Biochemist: The target is a DUF2383 domain-containing protein from Rhodobacterales: MTLQQRVFPDYAAALRSAYEEEVSGESYFATLAEARDGRAREAFTLMTEMERVTARAVEPLLAAAGVQPSDRAMLLDEGRAAARALKDRSWRAHLLEMRDEYGAYVAEFEVVRAGAPDDLKHRVDLLIAHEVAIIDFARAELAGEPDSLAPLHRYLDRAAGI

The starting minibinder is: SLLKEFQEVFTQLAKRLIKKIRSGNSEDRERYRKLLVSAFRALDKVEKGKVTKEDFEKYKEAMEELAKVLPEFKDKVDEFIELLKKFAK

Predicted complex (target, then binder):
């Protein structure tokens, strides 16, 4: 599945999309974790927490921009529906997507960063950092590195400091 | 079983909607996102045996729109609407 960089009409639309996908991402990874065991379950569980803490970090930007997201229950069900559609996808296929396609999200978040108020740009840096952490994890896991989860833990430690 | 059949149909339908969400413009993306969630919720209600008459009216409308967006699924979606009607309390 190939992800392409999306174009948004303005900063508010890009910010709304980024936030909403962190919320749906939480339920997406939680649902994938529930269907797995071992390393995959451990990784998806960490990613669930990463999505949750990152969504919270972005919330002040929504307030500053006057942006109203979609209903939370809808966003959570969207994430669950997406995970359910991928119930047969292999662990390797998930890793390849994260390694090869999640860079599109980083490019989107750089655009969000450019539009964010200066005093809130550090919160967009967490949006960027959590995607980079997932990409680094996927690369390390595909390479067979025994401590592949370290980037995810480092992100969570950093996010806890905010 | 009939439920398992609809579960598999909705898995394939959801995959098609996800592709449209990723390739669509901003307005079409919102339309497809809403249809994905409606399909998920309707199936969940059927699975749990908790379809109300209000659920039937709401999900019938969403399923009819879904059949327009994904005409290759029209027959199965129409069958699912009949199932919703039978379950509605």
């Amino acid at each position: 599945m190939t992800l392409q960089q999306r174009v948004f009409p303005d900063y508010a639309a890009a910010l709304r999309s980024a936030y909403e996908e962190e919320v749906s991402g939480e339920s997406y990874f939680a649902t994938l974790a529930e269907a797995r065991d071992g390393r995959a379950r451990e990784a998806f569980t960490l990613m669930t927490e990463m999505e949750r803490v990152t969504a919270r970090a972005v919330e002040p930007l929504l307030a500053a921009a006057g942006v109203q997201p979609s209903d939370r229950a809808m966003l959570l069900d969207e994430g669950r529906a997406a995970a359910r559609a991928l119930k047969d996808r292999s662990w390797r296929a998930h890793l390849l997507e994260m390694r090869d396609e999640y860079g599109a999200y980083v490019a989107e978040f750089e655009v969000v960063r450019a539009g964010a108020p200066d005093d809130l740009k550090h919160r967009v840096d967490l949006l960027i950092a959590h995607e980079v952490a997932i990409i680094d994890f996927a690369r390390a896991e595909l390479a067979g590195e025994p401590d592949s989860l370290a980037p995810l833990h480092r992100y969570l430690d950093r996010a806890a400091g905010i | 079983s009939l439920l398992k059949e609809f579960q598999e149909v909705f898995t394939q339908l959801a995959k098609r909607l996800i592709k449209k969400i990723r390739s669509g413009n901003s307005e079409d993306r919102e339309r497809y996102r809403k249809l994905l969630v409606s399909a998920f919720r309707a199936l969940d209600k059927v699975e749990k045996g908790k379809v109300t008459k209000e659920d039937f009216e709401k999900y019938k409308e969403a399923m009819e729109e879904l059949a327009k967006v994904l005409p290759e699924f029209k027959d199965k979606v129409d069958e699912f609407i009949e199932l919703l009607k039978k379950f509605a309390k």

Structural biologist: All structures and binding changes here are computed predictions, not laboratory measurements.

Biochemist: The first candidate swaps binder Leu36 to Ile and Phe40 to Ile. What happens?

Structural biologist: The modelled interaction gets much weaker. In the starting binder's second helix, both residues rest against target Ala81, and Phe40 also covers target Asp77, Arg80 and Arg84. The candidate has no reliable placement, perhaps because beta-branched isoleucines cannot reproduce that broad contact. The start remains the working design.

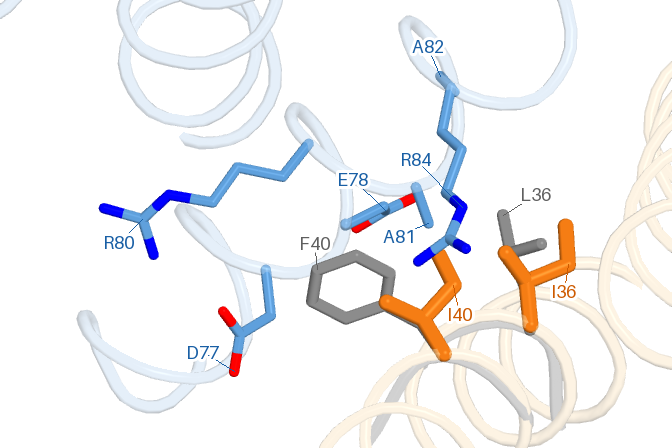
Leu36 to Ile and Phe40 to Ile on the earlier pose, with old side chains gray, new ones orange, and target residues including Asp77, Arg80, Ala81 and Arg84 blue. Throughout, dashed lines are the polar contacts of just the one model drawn; the discussion ignores those that don't recur across predictions.

Biochemist: What about Lys15 to Arg with Arg41 to Thr?

Structural biologist: Predicted affinity is much lower. In the first helix, Arg15 keeps lysine's contact with target Ala85 and adds a hydrogen bond to its backbone. But Thr41 loses the salt bridge to target Asp77, and binder Val37 and Phe40 lose some packing, which probably outweighs the new bond.

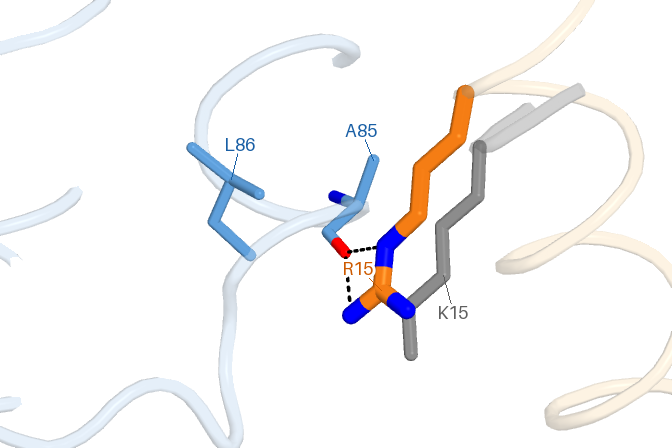
Lys15 to Arg beside target Ala85 and Leu86.

Biochemist: And Arg33 to Tyr with Lys34 to Tyr?

Structural biologist: That is a large predicted loss. In the working design's second helix, Arg33 forms salt bridges with target Glu20 and Glu78, while Lys34 lies against target Met74. The tyrosines' contacts are uncertain, but a neutral ring cannot replace that charge pairing.

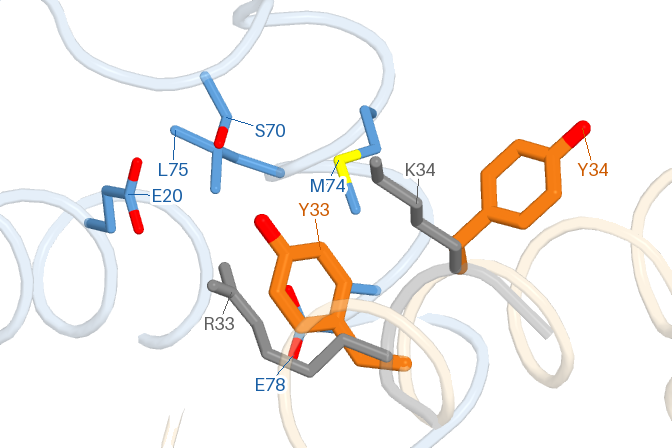
Arg33 to Tyr and Lys34 to Tyr, overlaid near target Glu20, Met74 and Glu78.

Biochemist: Suppose Arg33 to Tyr comes with Arg22 to Met instead?

Structural biologist: It is predicted to bind far worse, with no dependable arrangement on the target. Arg22, in the binder's first helix, touches target Leu3 and pairs with target Glu97. Methionine might preserve the nonpolar contact, but both swaps remove charges that face acidic partners.

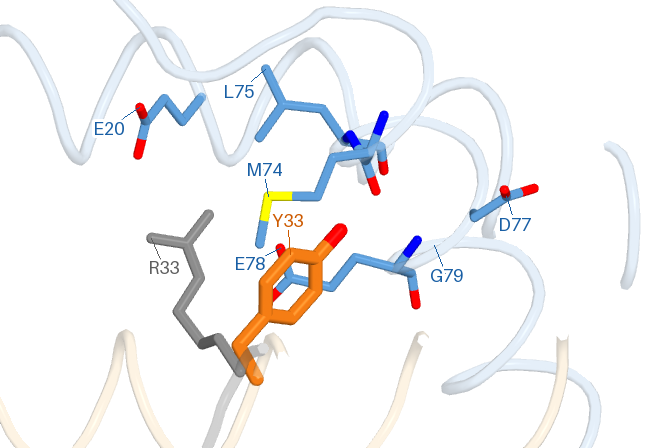
Arg33 to Tyr, overlaid near target Glu20 and Glu78.

Biochemist: How do Arg22 to Glu and Arg41 to Glu fare?

Structural biologist: The modelled interface deteriorates sharply, and the binder's position becomes uncertain. These arginines pair with target Glu97 and Asp77, respectively, so reversing their charges plausibly turns attraction into repulsion.

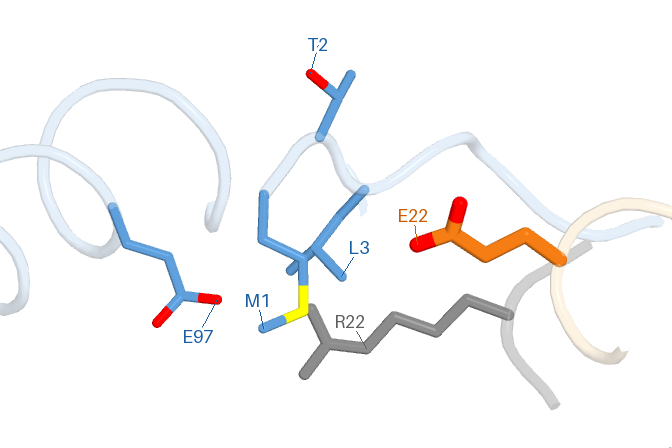
Arg22 to Glu, superimposed near target Leu3 and Glu97.

Biochemist: What comes of Leu36 to Met with Glu47 to Gln?

Structural biologist: Predicted affinity is far lower. Met36 still touches target Ala81, but neutral Gln47, in the second helix, loses the salt bridge to target Arg84. The binder shifts: its Arg33 trades target Glu20 for Glu21 and approaches the like-charged target Arg6, while its Phe40 leaves target Asp77 and Arg80. Either swap could be responsible.

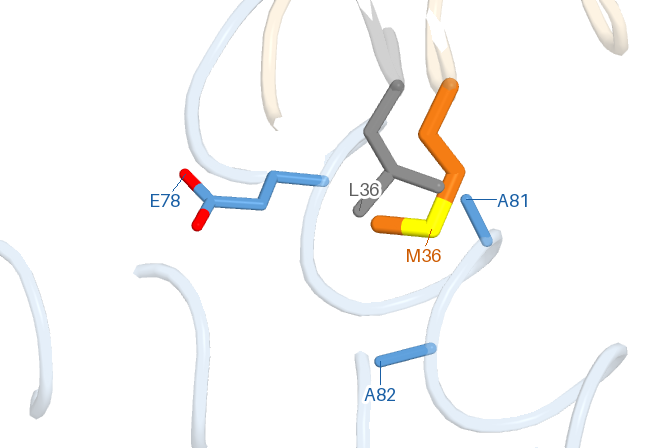
Leu36 to Met beside target Glu78, Ala81 and Ala82.

Biochemist: And Arg33 to Glu with Leu36 to Thr?

Structural biologist: The modelled interaction gets much weaker, leaving no trustworthy complex. Glutamate would put a negative charge by target Glu20 and Glu78, and threonine offers target Ala81 less nonpolar surface than leucine does.

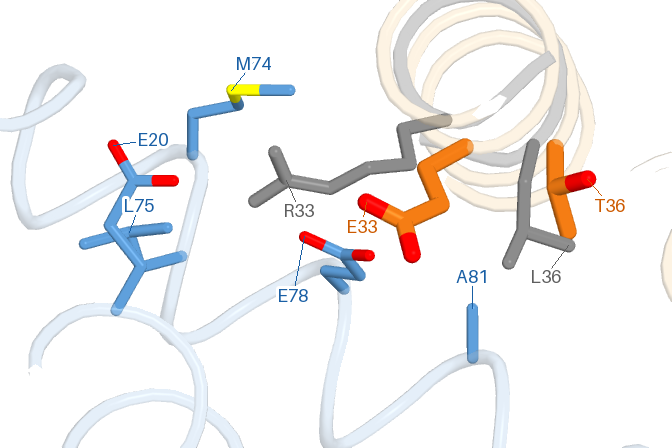
Arg33 to Glu and Leu36 to Thr, overlaid near target Glu20, Glu78 and Ala81.

Biochemist: What about Arg41 to Glu with Leu43 to Ile?

Structural biologist: A large predicted loss follows, and the new contacts are unclear. Binder Leu43 only grazes target Arg84, so I suspect the charge reversal opposite target Asp77, though this candidate cannot separate the swaps.

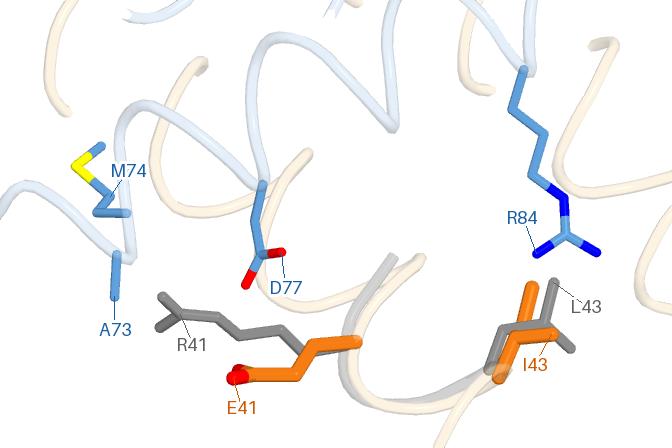
Arg41 to Glu and Leu43 to Ile, superimposed near target Asp77 and Arg84.

Biochemist: How about Arg33 to Val with Leu36 to Phe?

Structural biologist: This candidate is predicted to bind much worse and cannot be placed reliably. Valine cannot pair with target Glu20 and Glu78, and phenylalanine may be too bulky where leucine meets target Ala81.

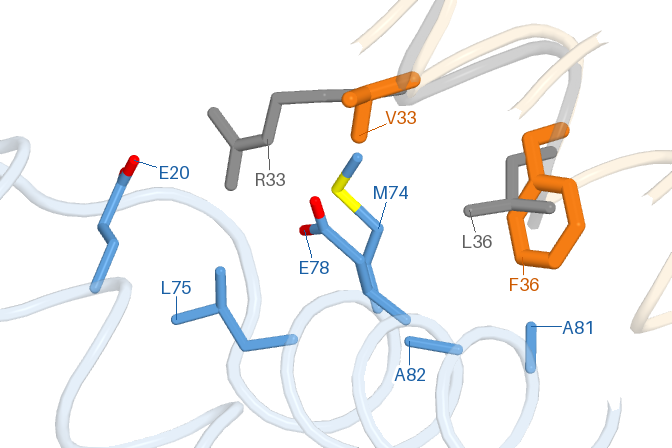
Arg33 to Val and Leu36 to Phe, overlaid near target Glu20, Glu78 and Ala81.

Biochemist: And Lys15 to Phe with Arg29 to Ala?

Structural biologist: The modelled interface deteriorates greatly, with no clear binding geometry. Binder Arg29 sits near target Arg6, so removing its charge might have eased repulsion. A rigid ring may fit poorly where Lys15 meets target Ala85, but the old contacts do not settle the cause.

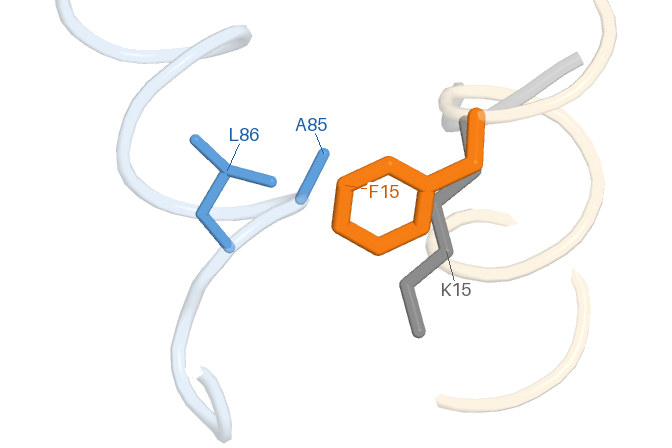
Lys15 to Phe, superimposed near target Ala85 and Leu86.

Biochemist: What happens with Lys19 to Ala and Asp44 to Lys?

Structural biologist: Predicted affinity is higher. Neither position 19 in the first helix nor 44 in the second holds a steady target contact, before or after. Elsewhere, binder Phe10 now settles against target Ala81 and Arg84, and binder Leu43 against that same arginine. The effect seems indirect, and its cause is unclear. Both swaps enter the working design.

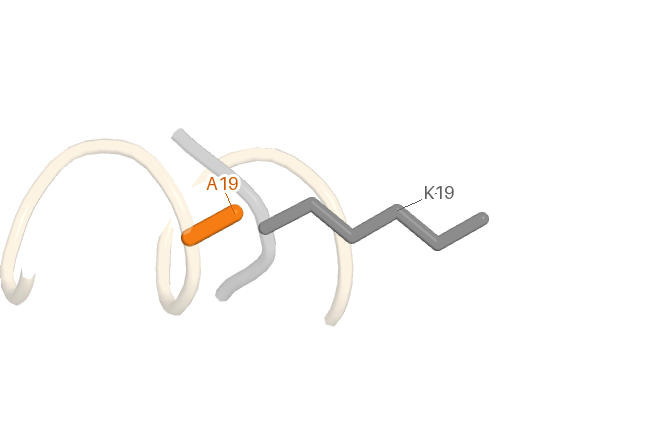
Lys19 to Ala, with no target residue close enough to show.

Biochemist: From there, what do Arg33 to Lys and Lys34 to Pro do?

Structural biologist: They bring a large predicted loss and an uncertain placement. Here Arg33 lies against target Met74, Leu75 and Glu78 besides making its salt bridges, and Lys34 touches Met74 too. Lysine keeps the charge but lacks arginine's reach, while proline may disrupt the helix, so lysine alone cannot be judged.

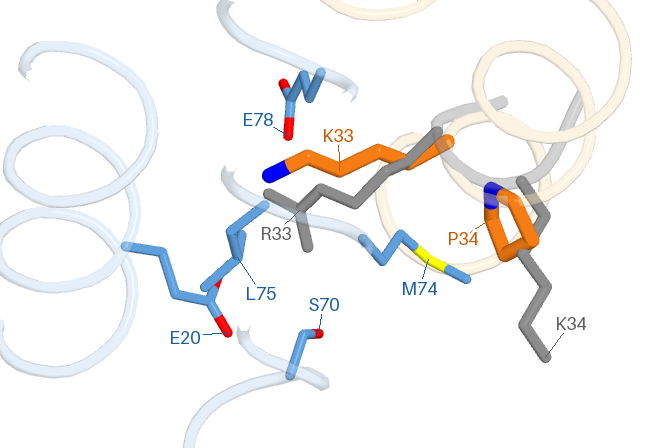
Arg33 to Lys and Lys34 to Pro, overlaid near target Glu20, Met74, Leu75 and Glu78.

Biochemist: And Arg33 to Ile with Arg41 to Thr?

Structural biologist: The modelled interaction gets far weaker. No convincing complex emerges, probably because neither new side chain can replace the arginines' salt bridges to target Glu20, Glu78 and Asp77.

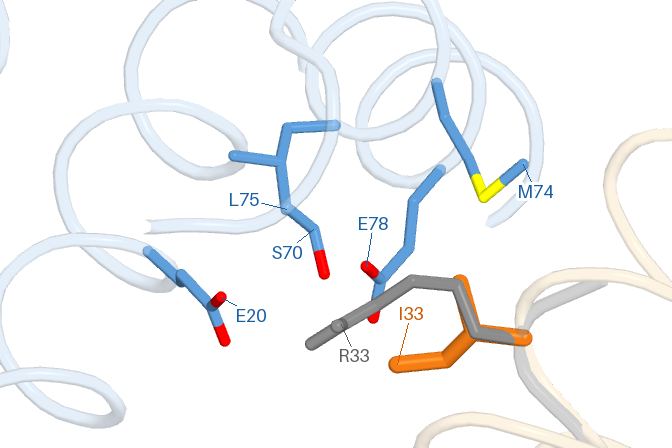
Arg33 to Ile, superimposed near target Glu20, Met74 and Glu78.

Biochemist: What about Phe40 to Tyr with Arg41 to Leu?

Structural biologist: Predicted affinity is much lower, and the new contacts are unreliable. Tyrosine retains a ring that could cover target Asp77, Arg80 and Ala81, whereas leucine gives up the charge that pairs with Asp77, making it the likelier cause.

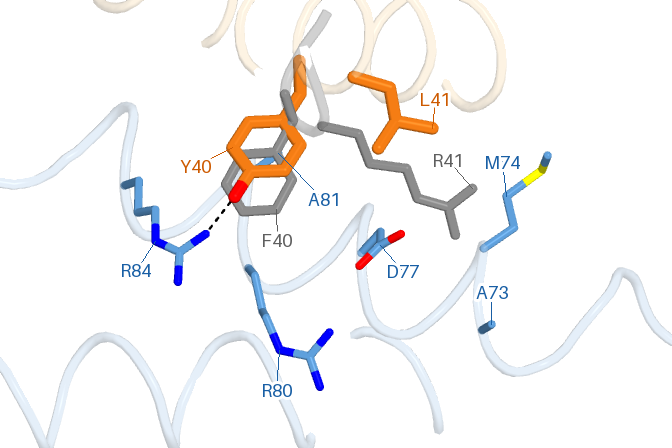
Phe40 to Tyr and Arg41 to Leu beside target Asp77, Arg80 and Ala81.

Biochemist: How do Phe10 to Tyr and Asn25 to Leu fare?

Structural biologist: The modelled interface improves. Tyr10 keeps the ring's contacts with target Ala81 and Arg84, reaches target Ala85, and hydrogen-bonds to the backbone of Ala81. In the binder's loop, where Asn25 had no lasting partner, Leu25 nestles against the nonpolar target residues Val7, Phe8 and Pro9.

There are apparent costs: binder Thr11 leaves target Ala85, binder Arg33 leaves target Met74, and binder Glu30 approaches the like-charged target Glu20. The added hydrogen bond and hydrophobic contact plausibly outweigh these, though neither swap is isolated. Both join the working design.

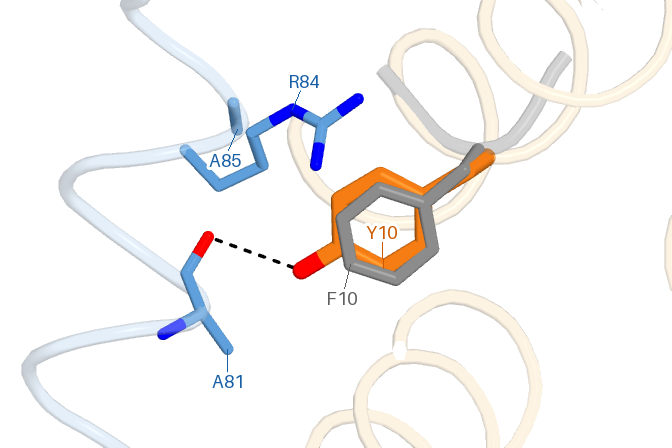
Phe10 to Tyr beside target Ala81, Arg84 and Ala85.

Biochemist: And Phe40 to Tyr with Lys44 to Gly?

Structural biologist: Predicted binding is essentially unchanged. Tyr40 covers target Asp77, Arg80, Ala81 and Arg84 as phenylalanine does, and position 44 has no steady partner either way. This suggests that Arg41 to Leu drove the earlier loss involving Tyr40. The working design stays as it is.

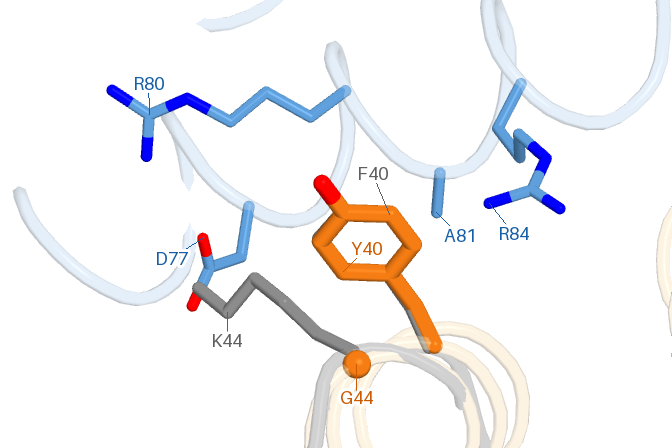
Phe40 to Tyr and Lys44 to Gly, with target Asp77, Arg80, Ala81 and Arg84.

Biochemist: Which design is best overall?

Structural biologist: The one carrying Phe10 to Tyr, Lys19 to Ala, Asn25 to Leu and Asp44 to Lys. It is predicted to bind far better than the start, with a confidently modelled interface.

Its sequence is: SLLKEFQEVYTQLAKRLIAKIRSGLSEDRERYRKLLVSAFRALKKVEKGKVTKEDFEKYKEAMEELAKVLPEFKDKVDEFIELLKKFAK

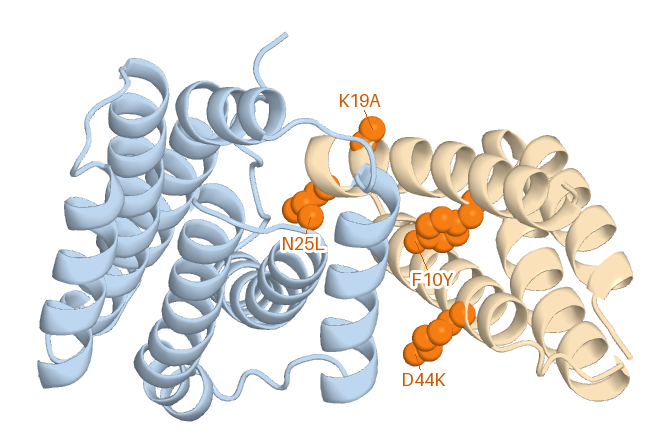
The final complex, with the target pale blue, the binder pale orange, and side chains that differ from the start as orange spheres.

Biochemist: So what does this target want from a binder?

Structural biologist: The predictions favor complementary charges around a packed center. Binder Arg33 pairs with target Glu20 and Glu78, Arg41 with target Asp77, Arg22 with target Glu97, Arg29 with target Glu21, and Glu47 with target Arg84.

For packing, they favor aromatic rings at binder positions 10 and 40, with tyrosine at 10 offering a hydrogen bond to the target's backbone. Together with the binder's aliphatic Ile18, Leu36, Val37 and Leu43, these cover the target helix from Met74 to Ala85, while binder Leu25 meets the target's nonpolar loop.

They argue against neutralizing or reversing the charges at binder positions 22, 33, 41 and 47, losing the ring at 40, reshaping Leu36, or putting proline in the second helix. Because the swaps all come in pairs, these are inferences, best supported for keeping Arg33 and Arg41.